Researcher: The target is an MmcQ/YjbR family DNA-binding protein from an unclassified Devosia: MSEPIAARTDFSRVYTLAQAALSDEIMVKEGIAGPCIAYHDQIIAELRETGLLWLKCPADQKVLLLDISPDIYFETDELVGQDGVFIRMTTITDQELALRLSDALASSRRPLSRE

The starting binder is a nanobody: QVQLQESGGGLVQAGGSLTLSCAVSGLTDRVVVMGWFRQAPGKEREFVAAILRSFDVTYYTDSVKGRFTISRDNAKNTVFLQMNSLKPEDTAVYYCAAAEVVNINSPPSESQYDYWGQGTQVTVSS

Predicted structure:
Amino acid sequence: MSEPIAARTDFSRVYTLAQAALSDEIMVKEGIAGPCIAYHDQIIAELRETGLLWLKCPADQKVLLLDISPDIYFETDELVGQDGVFIRMTTITDQELALRLSDALASSRRPLSRE
Amino acid sequence: QVQLQESGGGLVQAGGSLTLSCAVSGLTDRVVVMGWFRQAPGKEREFVAAILRSFDVTYYTDSVKGRFTISRDNAKNTVFLQMNSLKPEDTAVYYCAAAEVVNINSPPSESQYDYWGQGTQVTVSS
Repeated sequence: MSEPIAARTDFSRVYTLAQAALSDEIMVKEGIAGPCIAYHDQIIAELRETGLLWLKCPADQKVLLLDISPDIYFETDELVGQDGVFIRMTTITDQELALRLSDALASSRRPLSRE
Repeated sequence: QVQLQESGGGLVQAGGSLTLSCAVSGLTDRVVVMGWFRQAPGKEREFVAAILRSFDVTYYTDSVKGRFTISRDNAKNTVFLQMNSLKPEDTAVYYCAAAEVVNINSPPSESQYDYWGQGTQVTVSS
């Protein structure tokens, strides 16, 4: 497959994985840049462009992802020091994406810091 | 504001088919889901089908699965309900509705829909 189908296919993948991996507390809505999933008022993931997913991720926790898997995770200058990380959807497996979605939900339900 | 206009209702014999259309206009930027509800005489309005605006996810109530198909034409901001194998029990006023939020695992409840059409009558004769 030399070319992926449009952004709709990418978000359908996110939607299906979130249905399987997350509780029924998740809402789908249209975000500023594209379709997104949210927990209450907190956006967990948002499709920004074809193949590009923004994922909620605490700023201190994304450092490891960026270091270990730079072919999957990256940040723009605007995200440095902020919560959130970009995912290259063509490189991430479904299993890993489901795990990241679960982590993002968990981060949304409780404080980021440990005591 | 969002405005919804249904069309395509009418009288049809049992076993027949009918296509409903819903034209969407106005400030549609936040609309994430379009759906169809129906209300039979003396009954509460019930969910029929919904489709997400931006991607291929659909919901159906059990009684219409396999018989009804919801679809959309994004270029025309129009949503369709193809109704096949119609039964007298499908007789109702059908309403188009739009919502800005939908639960990932269930169709939105009636109270979550922000915008409503005026309804179109479908009558299925035996």

How does it sit?

Modeller: Every structure and binding effect here is computed rather than measured. Numbering is sequential along each chain, not an antibody scheme. In CDR3, binder V102 and I104 pair backbones with target V28 and I26, while I104 also rests against a target helix. In CDR2, binder L52, F55 and V57 gather around target Y15. In CDR1, binder V32 meets target V28 and K29.

Researcher: With the I104K variant, does the binder become less sticky?

Modeller: Yes, it is predicted to be far less sticky. Binder I104 nestles among target Y15, A18, Q19, I26 and V28, whereas the lysine variant has no reliable placement. This largely nonpolar site probably resists burying a charge.

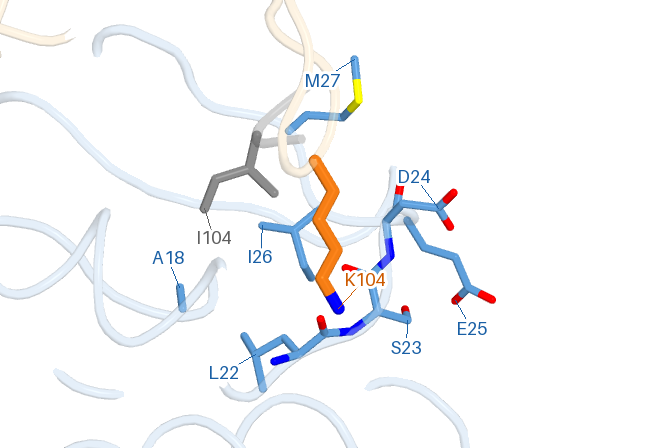
I104K laid onto the earlier pose near target A18 and I26, with the old side chain gray, the new orange and target residues blue. In every panel, a dashed line is a polar contact in that particular model; the discussion ignores those that don't recur across predictions.

Researcher: Would ordering R30S with Q112N give me a better binder?

Modeller: No, a far worse one by prediction. Binder R30 only grazes target E30, and binder Q112 target M27, yet the variant cannot be placed confidently. Such light contacts don't explain the loss.

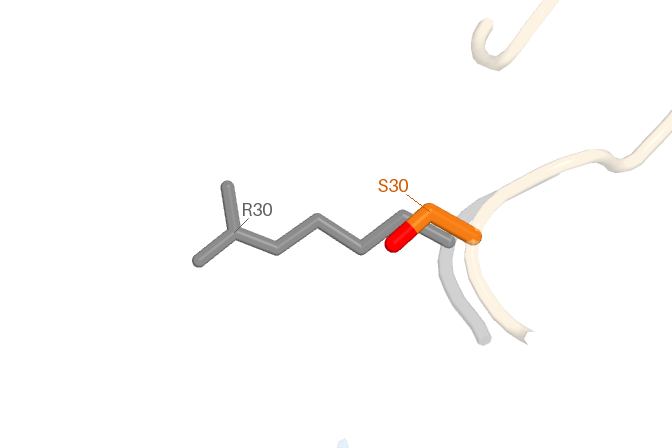
R30S, with no target residue close enough to draw.

Researcher: How would binding shift with V32W?

Modeller: It is expected to weaken. Binder V32 fits against target V28 and K29, and with tryptophan the pose becomes uncertain, perhaps because the rings lack room.

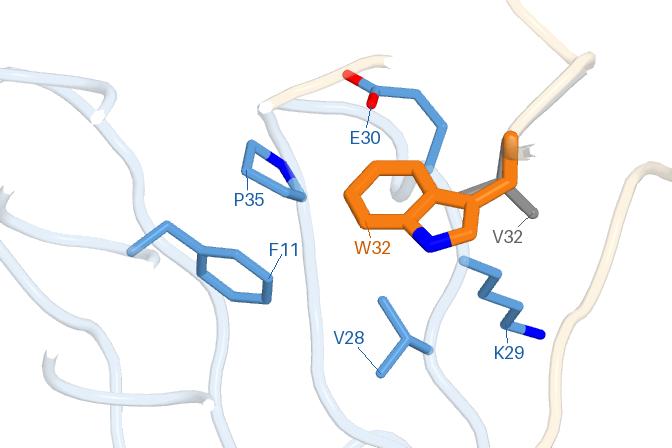
V32W near target V28, K29 and E30.

Researcher: Gain, loss or no change from V101A with N105H?

Modeller: A predicted gain, and both substitutions carry forward. Alanine keeps valine's contact with target M27. Where binder N105 only brushes the target, histidine lies against target Q19 and hydrogen-bonds to the backbones of target L22 and D24. Its polar ring may bridge helix and loop, though neither substitution can be credited alone.

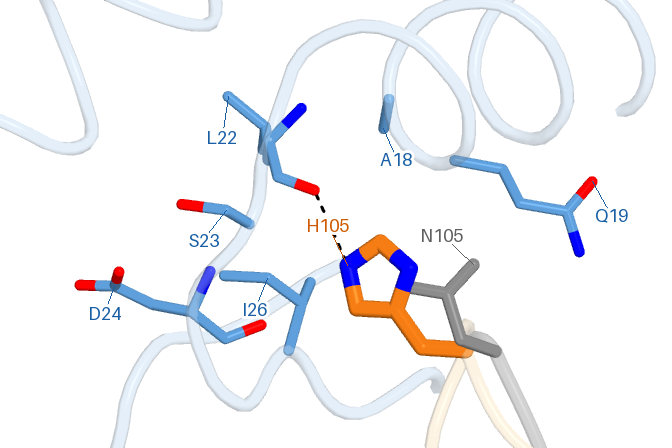
N105H near target Q19, L22 and D24.

Researcher: What does N103K do to the strength of the complex?

Modeller: It weakens the modelled complex. Both side chains lie against target M27, and binder H105 even gains a hydrogen bond to the backbone of target Q19, so the contacts leave this unexplained.

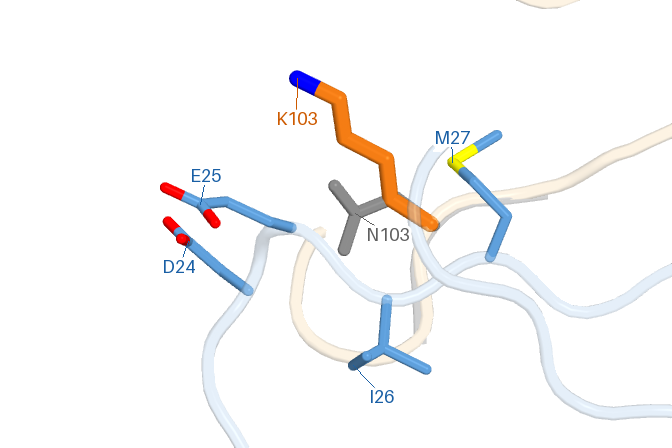
N103K near target E25 and M27.

Researcher: Does the nanobody bind better with D29F?

Modeller: No, predicted binding is about the same, so aspartate stays. Either residue only skims target E30, giving a ring little to cover. A new hydrogen bond from binder Y59 to target Q19 brings no evident benefit.

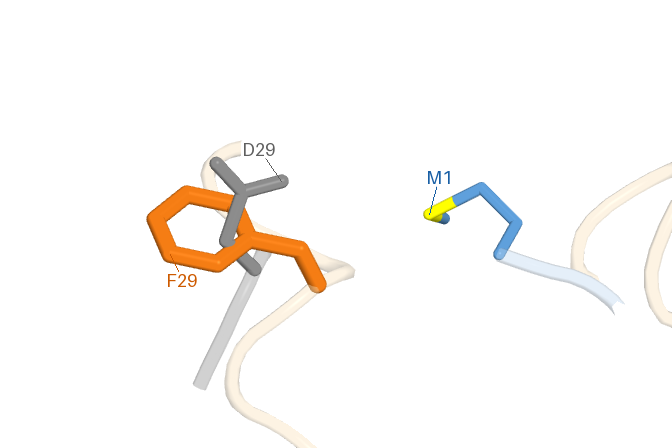
D29F near target M1.

Researcher: With S54T and H105G, does the binder become less sticky?

Modeller: Yes, far less, according to the prediction. In the best design so far, binder S54 hydrogen-bonds to target E30, and binder H105 to the backbones of target L22 and D24. The variant finds no dependable pose. Glycine removes the ring and threonine's methyl may crowd its site, so either could be responsible.

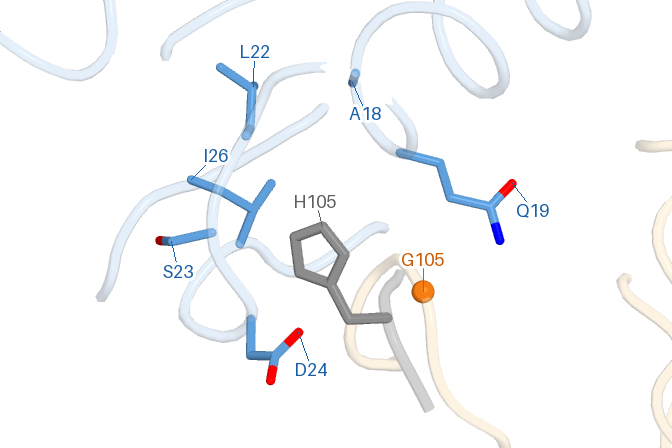
H105G near target Q19, L22 and D24.

Researcher: Would ordering A101Y with V102Y give me a better binder?

Modeller: No, it is predicted to be worse. Binder Y101 still touches target M27. Binder Y102 keeps the backbone pairing and adds packing against target Y15 and V28, but binder V32 loses target V28. The larger rings may disturb neighbouring packing.

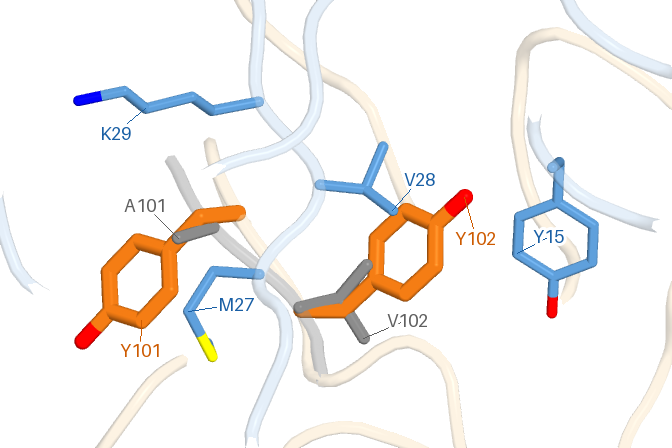
V102Y and A101Y near target Y15, M27 and V28.

Researcher: How would binding shift if the binder took on N103P?

Modeller: It is expected to strengthen, and proline is kept. Contact with target M27 persists, binder V32 loses target V28, and binder H105 gains a bond to the backbone of target Q19. The weaker lysine variant gains that bond too, so a likelier reason is that proline stiffens CDR3 in a suitable shape.

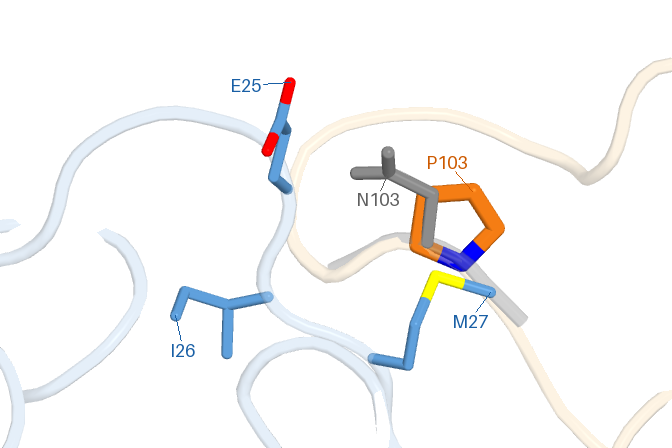
N103P near target I26 and M27.

Researcher: Gain, loss or no change from R30S with Q112E?

Modeller: A large computed loss. Serine still grazes target E30 but no longer target I32, and binder position 112 loses its faint touch on target M27. The pose shifts, with binder S54 gaining a hydrogen bond to target E30. Both R30S variants also alter binder Q112, so either position might help support the loops.

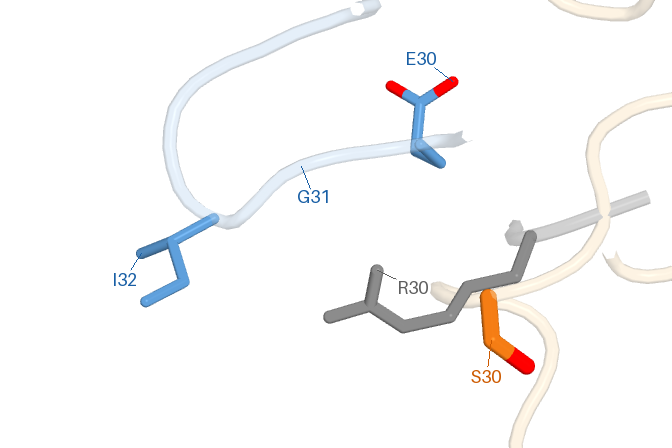
R30S near target E30, G31 and I32.

Researcher: What does E100D do to the strength of the complex?

Modeller: Nothing notable is predicted, so glutamate stays. Both acids only brush target V28, K29 and E30, which may be why length matters little.

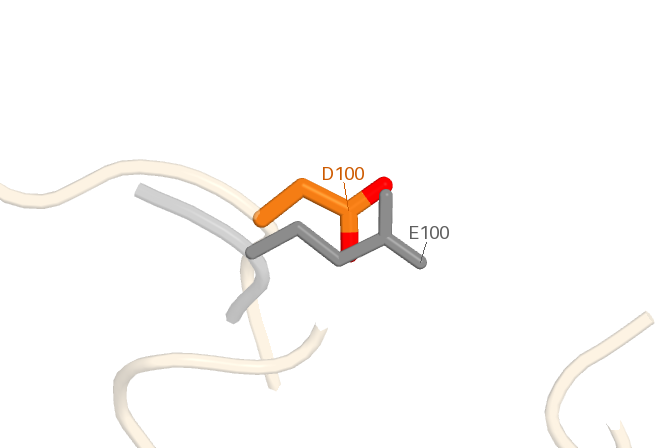
E100D, with no target residue near enough to show.

Researcher: Does the nanobody bind better with Y59H?

Modeller: No, modelled binding is worse. Binder Y59 has no consistent target contact in the best design so far, and histidine just reaches target Y15. Elsewhere, binder S54 gains contacts and binder D56 forms a salt bridge with target R8, so the contacts don't account for the decline.

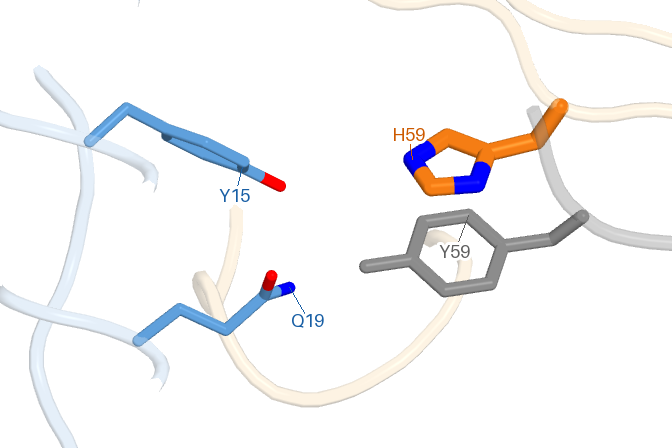
Y59H near target Y15 and Q19.

Researcher: With L52F, does the binder become less sticky?

Modeller: No, it is predicted to become stickier, and the substitution carries forward. Leucine touches target Y15, while phenylalanine spans target Y15 and V28, plausibly filling that hydrophobic patch better. Binder V32 regains target V28 and binder R53 forms a salt bridge with target E30, although binder A101 loses its packing against target M27.

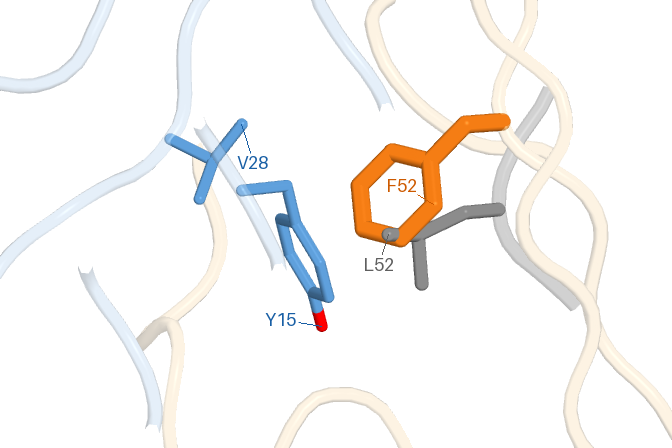
L52F near target Y15 and V28.

Researcher: Would ordering F52L with A101G give me a better binder?

Modeller: No, a far worse one is expected. Leucine gives up target V28, as does binder V32, and the salt bridge from binder R53 disappears. Glycine loses alanine's packing against target K29. Undoing L52F presumably contributes, and glycine may also loosen CDR3.

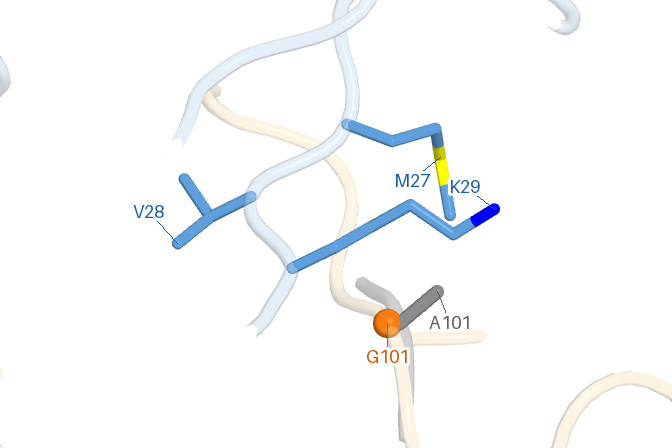
A101G near target M27, V28 and K29.

Researcher: How would binding shift with D56N?

Modeller: It is not predicted to shift, so aspartate stays. Binder D56 has a salt bridge with target R8 and a backbone hydrogen bond to target S12, whereas asparagine's backbone bonds to target D10. Target R8 also parts from binder F55 and R72, so less repulsion between the arginines may offset the losses.

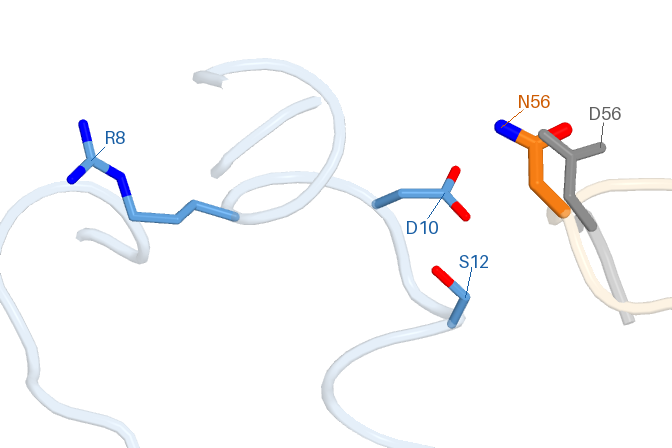
D56N near target R8, D10 and S12.

Researcher: Gain, loss or no change from D29G?

Modeller: No predicted change, and it is not kept. Glycine, like aspartate and phenylalanine, scarcely meets target E30, suggesting a tolerant position at the rim.

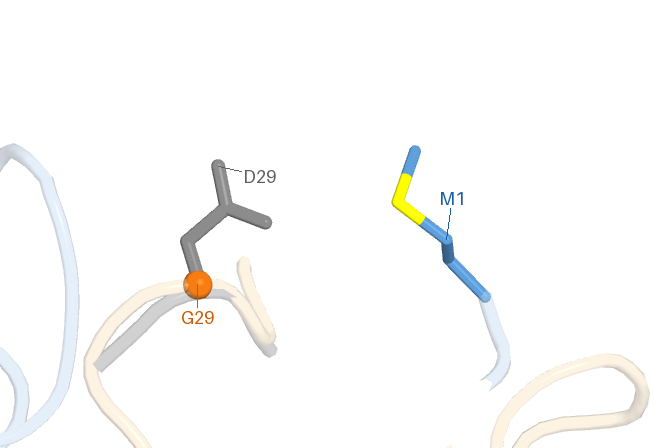
D29G near target M1.

Researcher: Which design is best overall?

Modeller: The one carrying L52F, V101A, N103P and N105H, which has a confidently modelled interface and is predicted to bind far better than the start: QVQLQESGGGLVQAGGSLTLSCAVSGLTDRVVVMGWFRQAPGKEREFVAAIFRSFDVTYYTDSVKGRFTISRDNAKNTVFLQMNSLKPEDTAVYYCAAAEAVPIHSPPSESQYDYWGQGTQVTVSS

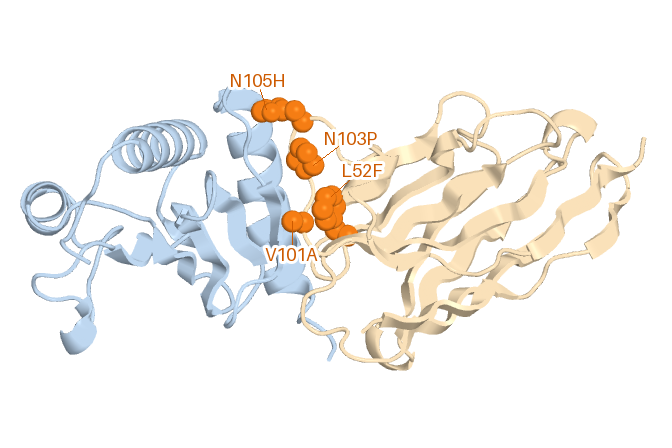
The final complex, with the target pale blue, the binder pale orange and side chains that differ from the start as orange spheres.

Researcher: What does this target want from a binder?

Modeller: The predictions favor hydrophobic cover over target Y15 and V28, supplied by aromatic F52 and F55 and aliphatic I104 on the binder. They favor a CDR3 that pairs backbones with target I26 and V28, with proline at 103 and, as a pair, small alanine at 101 and hydrogen-bonding histidine at 105. Alongside, binder R53 and S54 offer polar partners to target E30.

They disfavor lysine at binder 103 or 104, tryptophan at 32, paired tyrosines at 101 and 102, and histidine at 59. Combinations that put glycine at binder 101 or 105, or replace both R30 and Q112, fare especially poorly. The substitutions tried at binder 29, 56 and 100 make little predicted difference.